The target, an HTH marR-type domain-containing protein, presents a site where many acidic side chains lie among arginines and a few nonpolar residues. A binder must accommodate both charges at close range while covering the nonpolar surface.

Target sequence: MLEPRQLNETDREILEFMARDGGRVTPSWVAEETDNKRAYVSQRLKRLKEHAHIEQPHRGLWVLVDDPREADDE

Starting antibody Fv: VH: QVQLQQSGAELARPGASVKLSCKATGYTFTRHPIQWVKQRPGQGMEWIGAISPRSGSTRYTQKFKGKATLTADKSSSTAFMQLRSLASEDSAVYYCARIDYSYRRGGSNYWGQGTTLTVSS VL: QAVVTQESALTTSPGETVTLTCRSSTGAVDVFNYVNWVQEKPDHLFTGLIGGTSNRLPGVPARFSGSLIGDKAALTITGAQTEDEAIYFCALTDRGLTVFGGGTKLTVL

Predicted complex (target, then binder):
């Protein structure tokens, strides 16, 4: 499980986009919406999966499970 | 225990505006989007839109752009929907529901009790 | 915008298996969009049943399951019970926008 301080800016953008859009995204859609390279987005998604925050139920599809960002601290 | 408590029934005149509320308790408000749904007799269910309380980011069905405005207040854990330029077709029951992705998928297992809006001349 | 189509009504009997379907006008229901199933009982009692097309929500009886059948989403009730008499809505979500079907009135006789 990642702590909030272990998230970089790109991780936070990805998580906000996923949370906004019902928790299901593709790497290409995330990359376009966050102005990031697809390969970098895929790398960050894999790291989030390794720590059980997201799942990949199908090739090319990622699902938010447990958002590691801070609650109510904005 | 998760609960969504909606504001009480509203009676409004055509052309007016109304602001409906949805107070969330029993969970961390900023971790889950709130969606809004309209139900009219004989018209079924219409999805209005959703808001992310953390960022205030919103999405709307095209029909409701310009009609509905979704906001959220983190300090009171309350989501709001303002409906403007009210007309008779806006008479309906309006629901808020929490979008829950913590079970591997989106879905809404917690619904408010509904707010009845009556627009009469 | 998609039109989501459901059977208007179905009748079953206690102990029978019944399948409700959910079809989109814009294409196949697949893994890149998803369907949620919601039960409405009298007095506007809404209960989420299925999220993400196939995942039963917490507290939902095991007789309810969600799946893809061809290009449609399906809600299957295996061994229907009299308390399952209700209106069942599917809601299709694609890229953060949701469209409800017209609902299926299930009668259990």
């Amino acid at each position: 499980m990642l702590e909030p301080r272990q998230l970089n800016e790109t991780d936070r953008e990805i998580l906000e986009f996923m949370a906004r859009d019902g928790g299901r995204v593709t790497p290409s859609w995330v990359a376009e919406e966050t102005d990031n390279k697809r390969a970098y987005v895929s790398q960050r998604l894999k790291r989030l999966k390794e720590h059980a925050h997201i799942e990949q139920p199908h090739r090319g599809l990622w699902v938010l499970v447990d958002d590691p960002r801070e609650a109510d601290d904005e | 225990q998760v609960q969504l408590q909606q504001s009480g029934a509203e009676l409004a005149r055509p052309g007016a505006s109304v602001k409906l509320s949805c107070k969330a308790t029993g969970y961390t408000f900023t971790r889950h989007p709130i969606q809004w749904v309209k139900q009219r007799p004989g018209q079924g269910m219409e999805w209005i839109g959703a808001i992310s309380p953390r960022s205030g980011s919103t999405r709307y069905t095209q029909k409701f752009k310009g009609k509905a405005t979704l906001t959220a207040d983190k300090s009171s854990s309350t989501a709001f929907m303002q409906l403007r330029s009210l007309a008779s077709e806006d008479s309906a029951v309006y629901y808020c529901a929490r979008i829950d992705y913590s079970y591997r998928r989106g879905g809404s297992n917690y619904w408010g009790q509904g707010t009845t809006l009556t627009v009469s001349s | 915008q998609a039109v989501v189509t459901q059977e208007s009504a179905l009748t079953t009997s206690p102990g029978e298996t019944v399948t409700l379907t959910c079809r989109s006008s814009t294409g196949a229901v697949d893994v890149f969009n998803y369907v949620n199933w919601v039960q409405e009982k009298p007095d506007h009692l809404f209960t989420g049943l299925i999220g993400g097309t196939s995942n039963r929500l917490p507290g939902v009886p095991a007789r309810f399951s969600g799946s893809l059948i061809g290009d449609k989403a399906a809600l299957t009730i295996t061994g229907a019970q009299t308390e399952d008499e209700a209106i069942y809505f599917c809601a299709l979500t694609d890229r953060g926008l949701t469209v409800f079907g017209g609902g299926t009135k299930l009668t259990v006789l």

All structures are modeled, so every effect on binding is a prediction rather than a measurement. Numbering is sequential along each chain. Binder residues are marked heavy or light, and unmarked residues belong to the target.

## Round 1: heavy 52 and 102

Heavy S52L/S102L is predicted to improve binding over the starting design, which has no reliable placement on the target. In CDR-H2, heavy L52 rests against E16, A19 and R20, while heavy L102 in CDR-H3 only grazes L64. Added nonpolar surface plausibly helps, although the two effects are not separated. This design becomes the current lead.

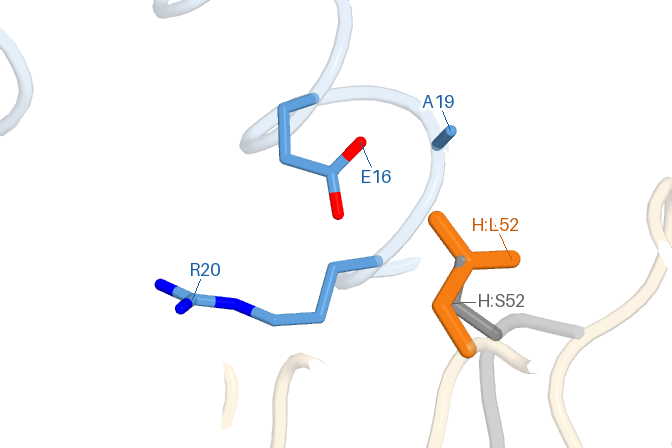
Heavy S52L, with the old side chain in gray, the new in orange, and target E16, A19 and R20 in blue. Here and below, any dashes link polar atoms that lie close in one sampled model; the text follows the consensus of the predictions, so the two can differ.

## Round 2: heavy 103

Heavy Y103D leaves computed binding about level, and the current lead stays. The CDR-H3 tyrosine lies against E55, P57 and V63, whereas aspartate makes no lasting contact, and heavy R105 loses its hydrogen bond to the V65 backbone. The contacts do not explain why these losses cost so little.

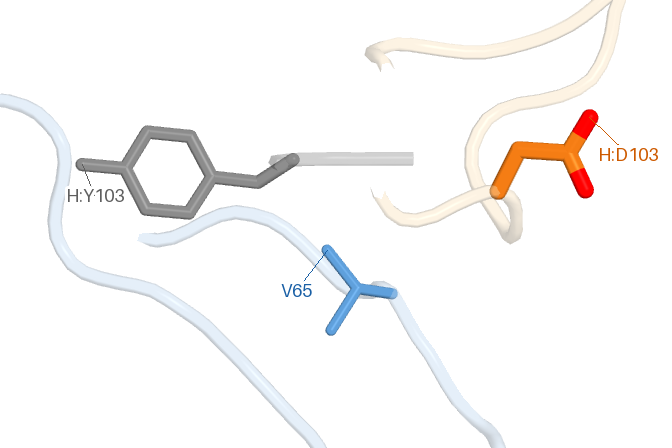
Heavy Y103D near target V65, with the old binder overlaid on the new pose.

## Round 3: heavy 57

Heavy S57D scores below the current lead. This CDR-H2 position trades a hydrogen bond and packing with R20 for a salt bridge to it. Packing also disappears between heavy L52 and A19, heavy R59 and R20, and heavy Y103 and E55, which may outweigh the new charge pair.

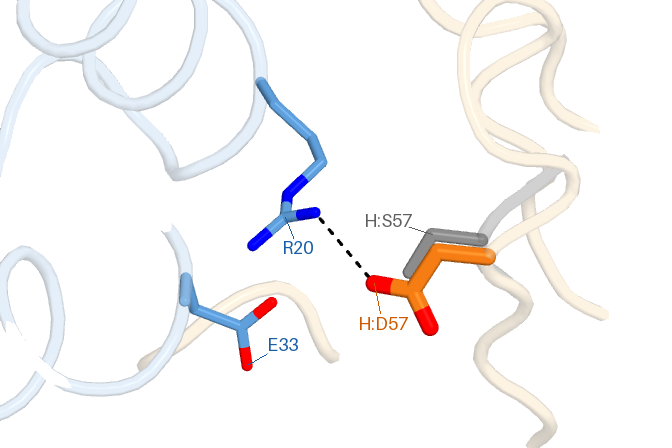
Heavy S57D near target R20 and E33, shown in the new pose.

## Round 4: light 95

Light R95F is less likely to bind, by the model. The CDR-L3 arginine lies against W29, and the variant cannot be placed reliably. Phenylalanine could in principle pack against tryptophan too, so arginine's charge or reach may matter here.

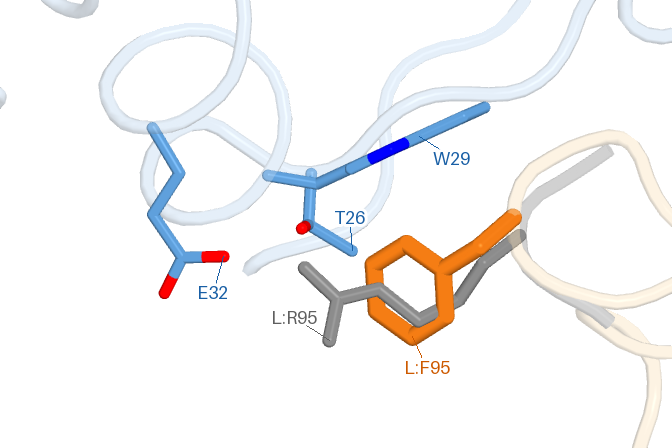
Light R95F overlaid on the earlier pose, near target T26, W29 and E32.

## Round 5: heavy 52, 59 and 104

With heavy L52F/R59K/R104M, computed binding goes down sharply, and no dependable pose remains. In the current lead, heavy R59 forms salt bridges with D21 and E33, and heavy R104 with E55. Methionine cannot form such a bridge, lysine alters its geometry, and phenylalanine may crowd the space beside A19. Any of these could contribute.

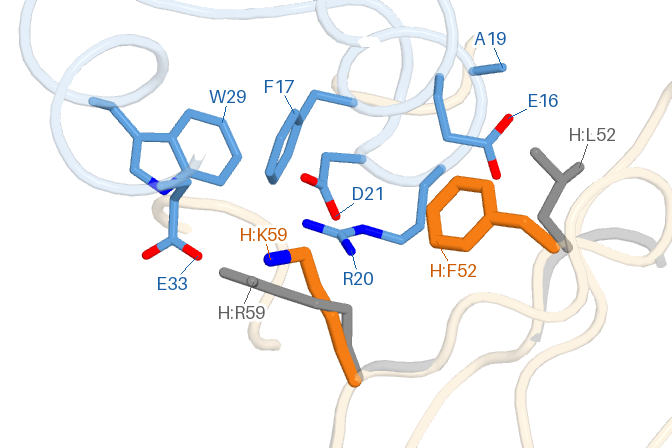
Heavy L52F/R59K overlaid on the earlier pose, near target A19, R20, D21 and E33.

## Round 6: heavy 52 and 103

Heavy L52V/Y103F scores far below the current lead and lacks a settled placement. Valine shortens the side chain facing E16, A19 and R20, and phenylalanine drops a hydroxyl from the ring beside E55, P57 and V63. Since heavy 103 tolerates aspartate, valine is the likelier cause, though it is not tested alone.

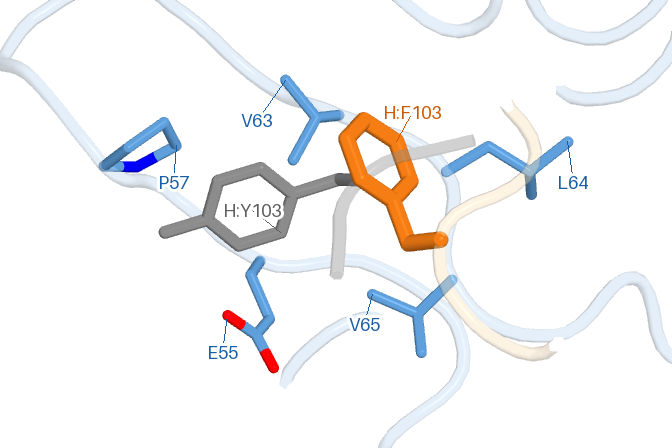
Heavy Y103F overlaid on the earlier pose, near target E55, P57 and V63.

## Round 7: heavy 31, light 95

Heavy R31H with light R95V is predicted to impair binding severely. In CDR-H1, heavy R31 pairs with D73 and hydrogen-bonds to the E70 backbone, roles that the shorter, mostly neutral histidine may not fill. Valine may also fall short of W29, but the variant's pose is too uncertain to tell.

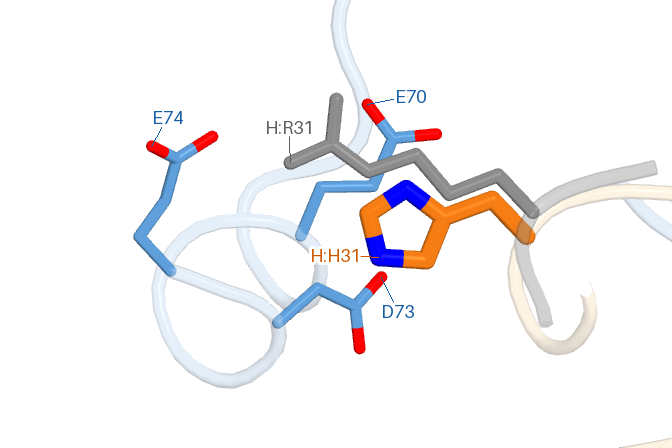
Heavy R31H overlaid on the earlier pose, near target E70, D73 and E74.

## Round 8: heavy 103, light 32 and 96

Heavy Y103R with light F32E/G96L is far less likely to bind, by the model, and yields no clear pose. Charges replace the rings that meet V63 and L61, respectively, and leucine adds bulk where glycine skims D21 and W29. Lost packing and crowding are both plausible causes.

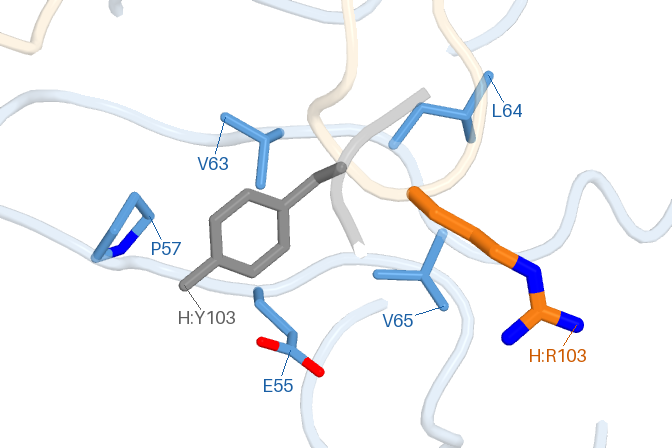
Heavy Y103R overlaid on the earlier pose, near target E55, P57 and V63.

## Round 9: heavy 31 and 55, light 32

Computed binding falls steeply for heavy R31Q/S55N with light F32Y. Glutamine lacks the charge that pairs with D73, while the other mutations may disturb the hydrogen bond from heavy S55 to E16 and the fit of light F32 against L61. The variant has no trustworthy pose, and the causes remain unresolved.

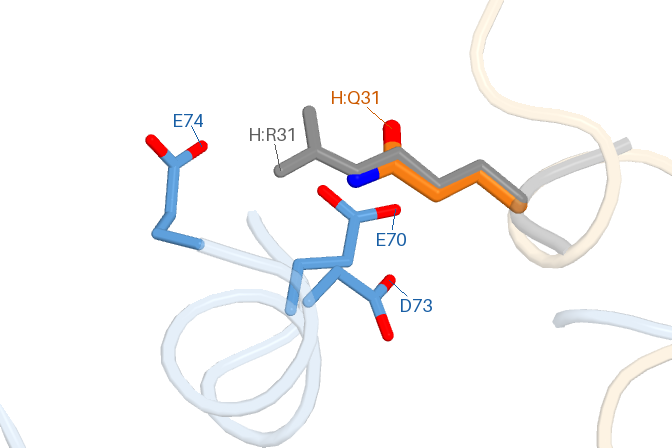
Heavy R31Q overlaid on the earlier pose, near target E70, D73 and E74.

## Round 10: heavy 57

Heavy S57R is predicted to impair binding. Arginine gives up serine's contact with R20 and reaches E13 and the backbone of E33 and T34. Meanwhile heavy R31 switches its salt bridge from D73 to D67, and heavy L52 leaves A19. As both charges fare worse than serine, a small neutral residue seems to suit this position.

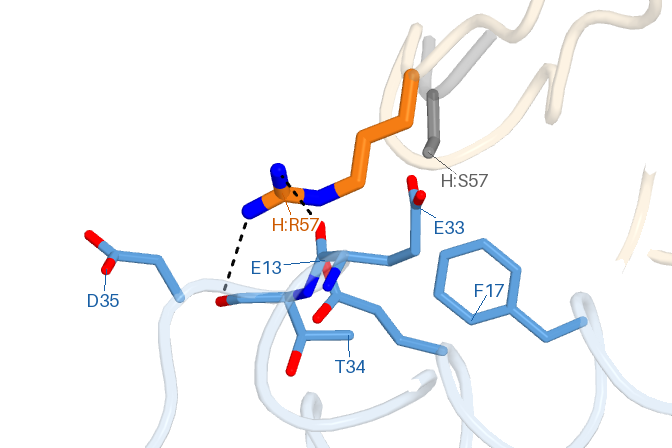
Heavy S57R near target E13, E33 and T34, shown in the new pose.

## Round 11: heavy 54 and 104

Heavy R54V/R104M scores far below the current lead, and its placement is uncertain. The mutations remove salt bridges to D73 and E55, respectively. Any relief from the like-charge contact between heavy R54 and R69 apparently fails to compensate.

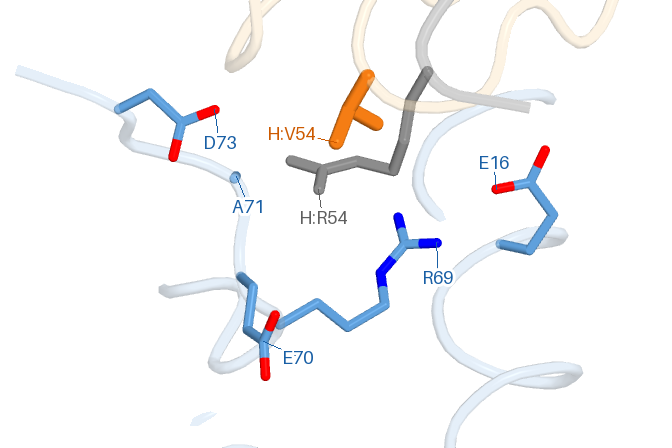
Heavy R54V near target R69, E70 and D73.

## Round 12: heavy 31

With heavy R31N, computed binding goes down. Asparagine hydrogen-bonds with R69 in place of arginine's contacts with E70 and D73. The pose shifts, separating heavy L52 from A19, heavy S55 from E16 and heavy Y103 from E55. This single mutation suggests that the arginine helps position the wider interface.

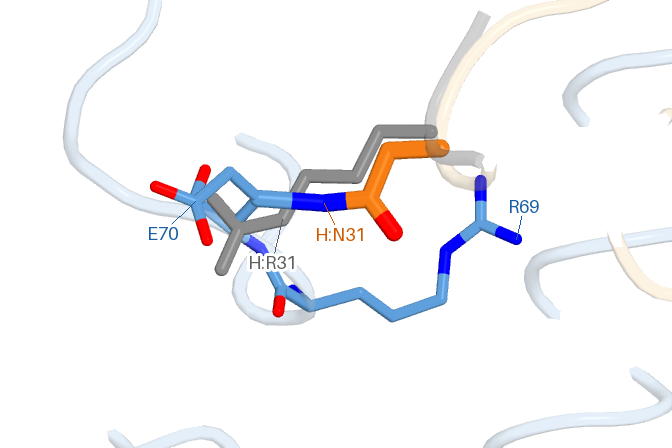
Heavy R31N near target R69 and E70, shown in the new pose.

## Round 13: light 94

Light D94Y is predicted to improve binding greatly and joins the current lead. The CDR-L3 aspartate has no stable target contact, whereas tyrosine lies against W29. Light R95 gains a salt bridge with E33 and heavy T30 a hydrogen bond to D73, although hydrogen bonds from heavy R105 to V65 and light V31 to R24 disappear. Covering the tryptophan probably helps, as may removing a negative charge near an acidic surface.

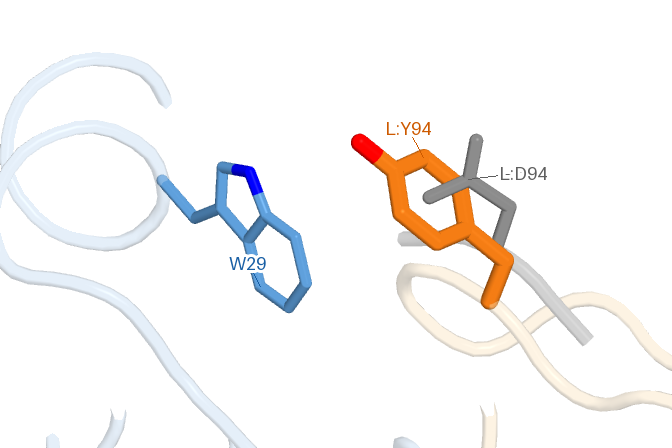
Light D94Y beside target W29.

## Round 14: heavy 57 and 101, light 52

Heavy S57Y/Y101K with light G52D is much less likely to bind, by the model, and cannot be positioned reliably. A bulky ring replaces the serine bonded to R20, lysine replaces the tyrosine lying on G22, and aspartate replaces a glycine that brushes R24. This round cannot separate their effects.

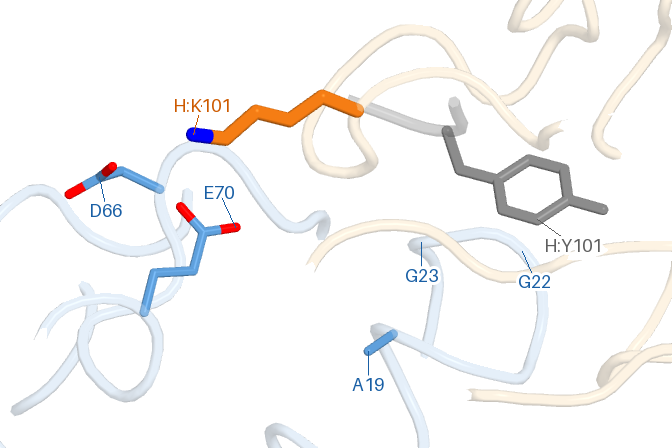
Heavy Y101K overlaid on the earlier pose, near target A19, G22 and D66.

## Round 15: heavy 33 and 106, light 52

Heavy P33L/G106A with light G52D scores above the current lead and replaces it. Light D52 in CDR-L2 turns a marginal contact with R24 into a salt bridge. Heavy L33 skims A19, R20 and G22, where proline skims only A19, and heavy 106 still makes no consistent contact. Heavy S57 gains contacts with E16 and R20, and the light V31 backbone again bonds to R24. The salt bridge is a plausible but unisolated contributor, and the result points to the heavy mutations as the likelier problem in round 14.

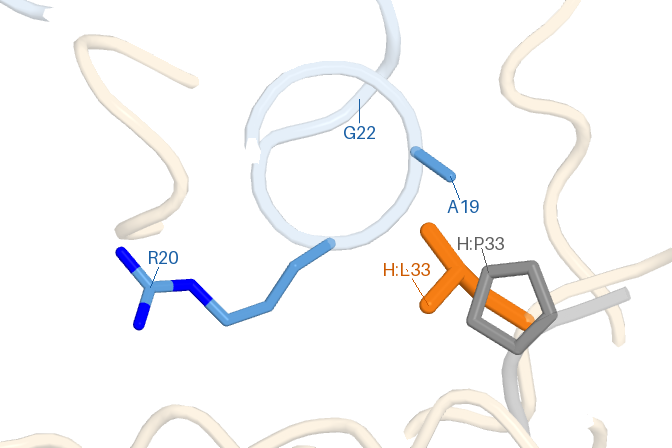
Heavy P33L near target A19, R20 and G22.

## Round 16: heavy 54 and 57, light 31

Heavy R54D/S57D with light V31I is predicted to impair binding. Heavy D54 loses arginine's bonds to R69 and D73 and only grazes E70. Heavy D57 pairs with R20 but sits near the like-charged E16, and heavy T30 loses its bond to D73. Light I31 keeps valine's contacts with R24, H58 and L61, so the aspartates are the likelier cause.

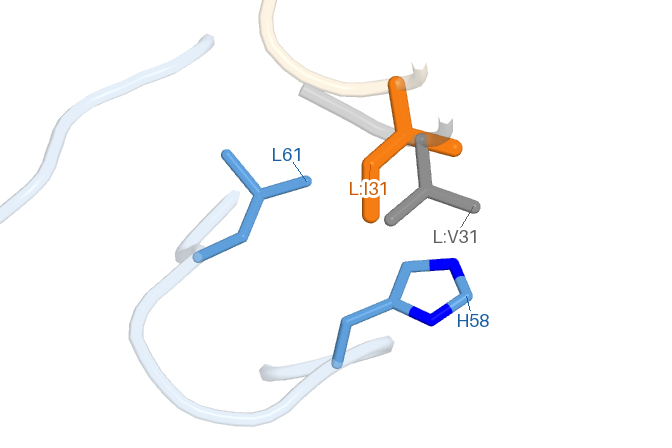
Light V31I near target H58 and L61.

## Final design and target preferences

The best design comes from round 15 and scores far above the start, with a confidently modeled interface. It carries heavy P33L/S52L/S102L/G106A and light G52D/D94Y.

Final sequence: VH: QVQLQQSGAELARPGASVKLSCKATGYTFTRHLIQWVKQRPGQGMEWIGAILPRSGSTRYTQKFKGKATLTADKSSSTAFMQLRSLASEDSAVYYCARIDYLYRRAGSNYWGQGTTLTVSS VL: QAVVTQESALTTSPGETVTLTCRSSTGAVDVFNYVNWVQEKPDHLFTGLIGDTSNRLPGVPARFSGSLIGDKAALTITGAQTEDEAIYFCALTYRGLTVFGGGTKLTVL

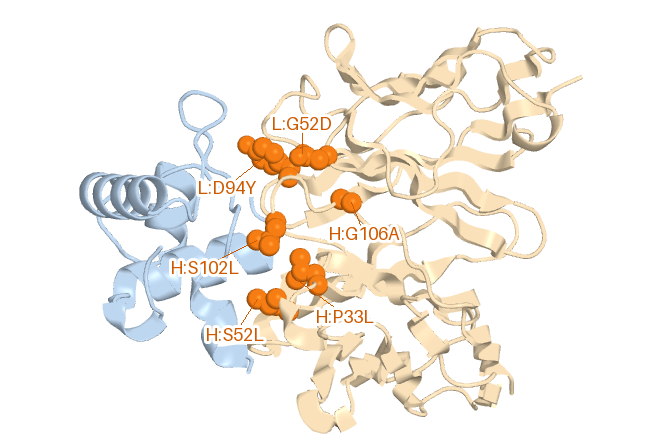
The final complex, with the target in pale blue, the binder in pale orange and the changed side chains as orange spheres.

The predictions favor charges matched to local partners: arginines at heavy 31 and 54 facing D73, at heavy 59 facing D21 and at light 95 facing E32 and E33, plus aspartate at light 52 facing R24. They also favor aromatic rings at light 32 and 94 around W29, leucine at heavy 52 against A19, and nonpolar contact from heavy Y101 and heavy L102 around L64. Small hydroxyl side chains suit heavy 30 beside D73 and heavy 55 and 57 beside E16.

Single mutations support the choices at heavy 31 and 57 and light 94 and 95, while the rest rely on combined mutations or modeled contacts. Heavy 103 appears more tolerant, on the evidence of one substitution. The predictions disfavor replacing the interface arginines, putting either charge at heavy 57, and gaining a salt bridge at the expense of neighboring packing.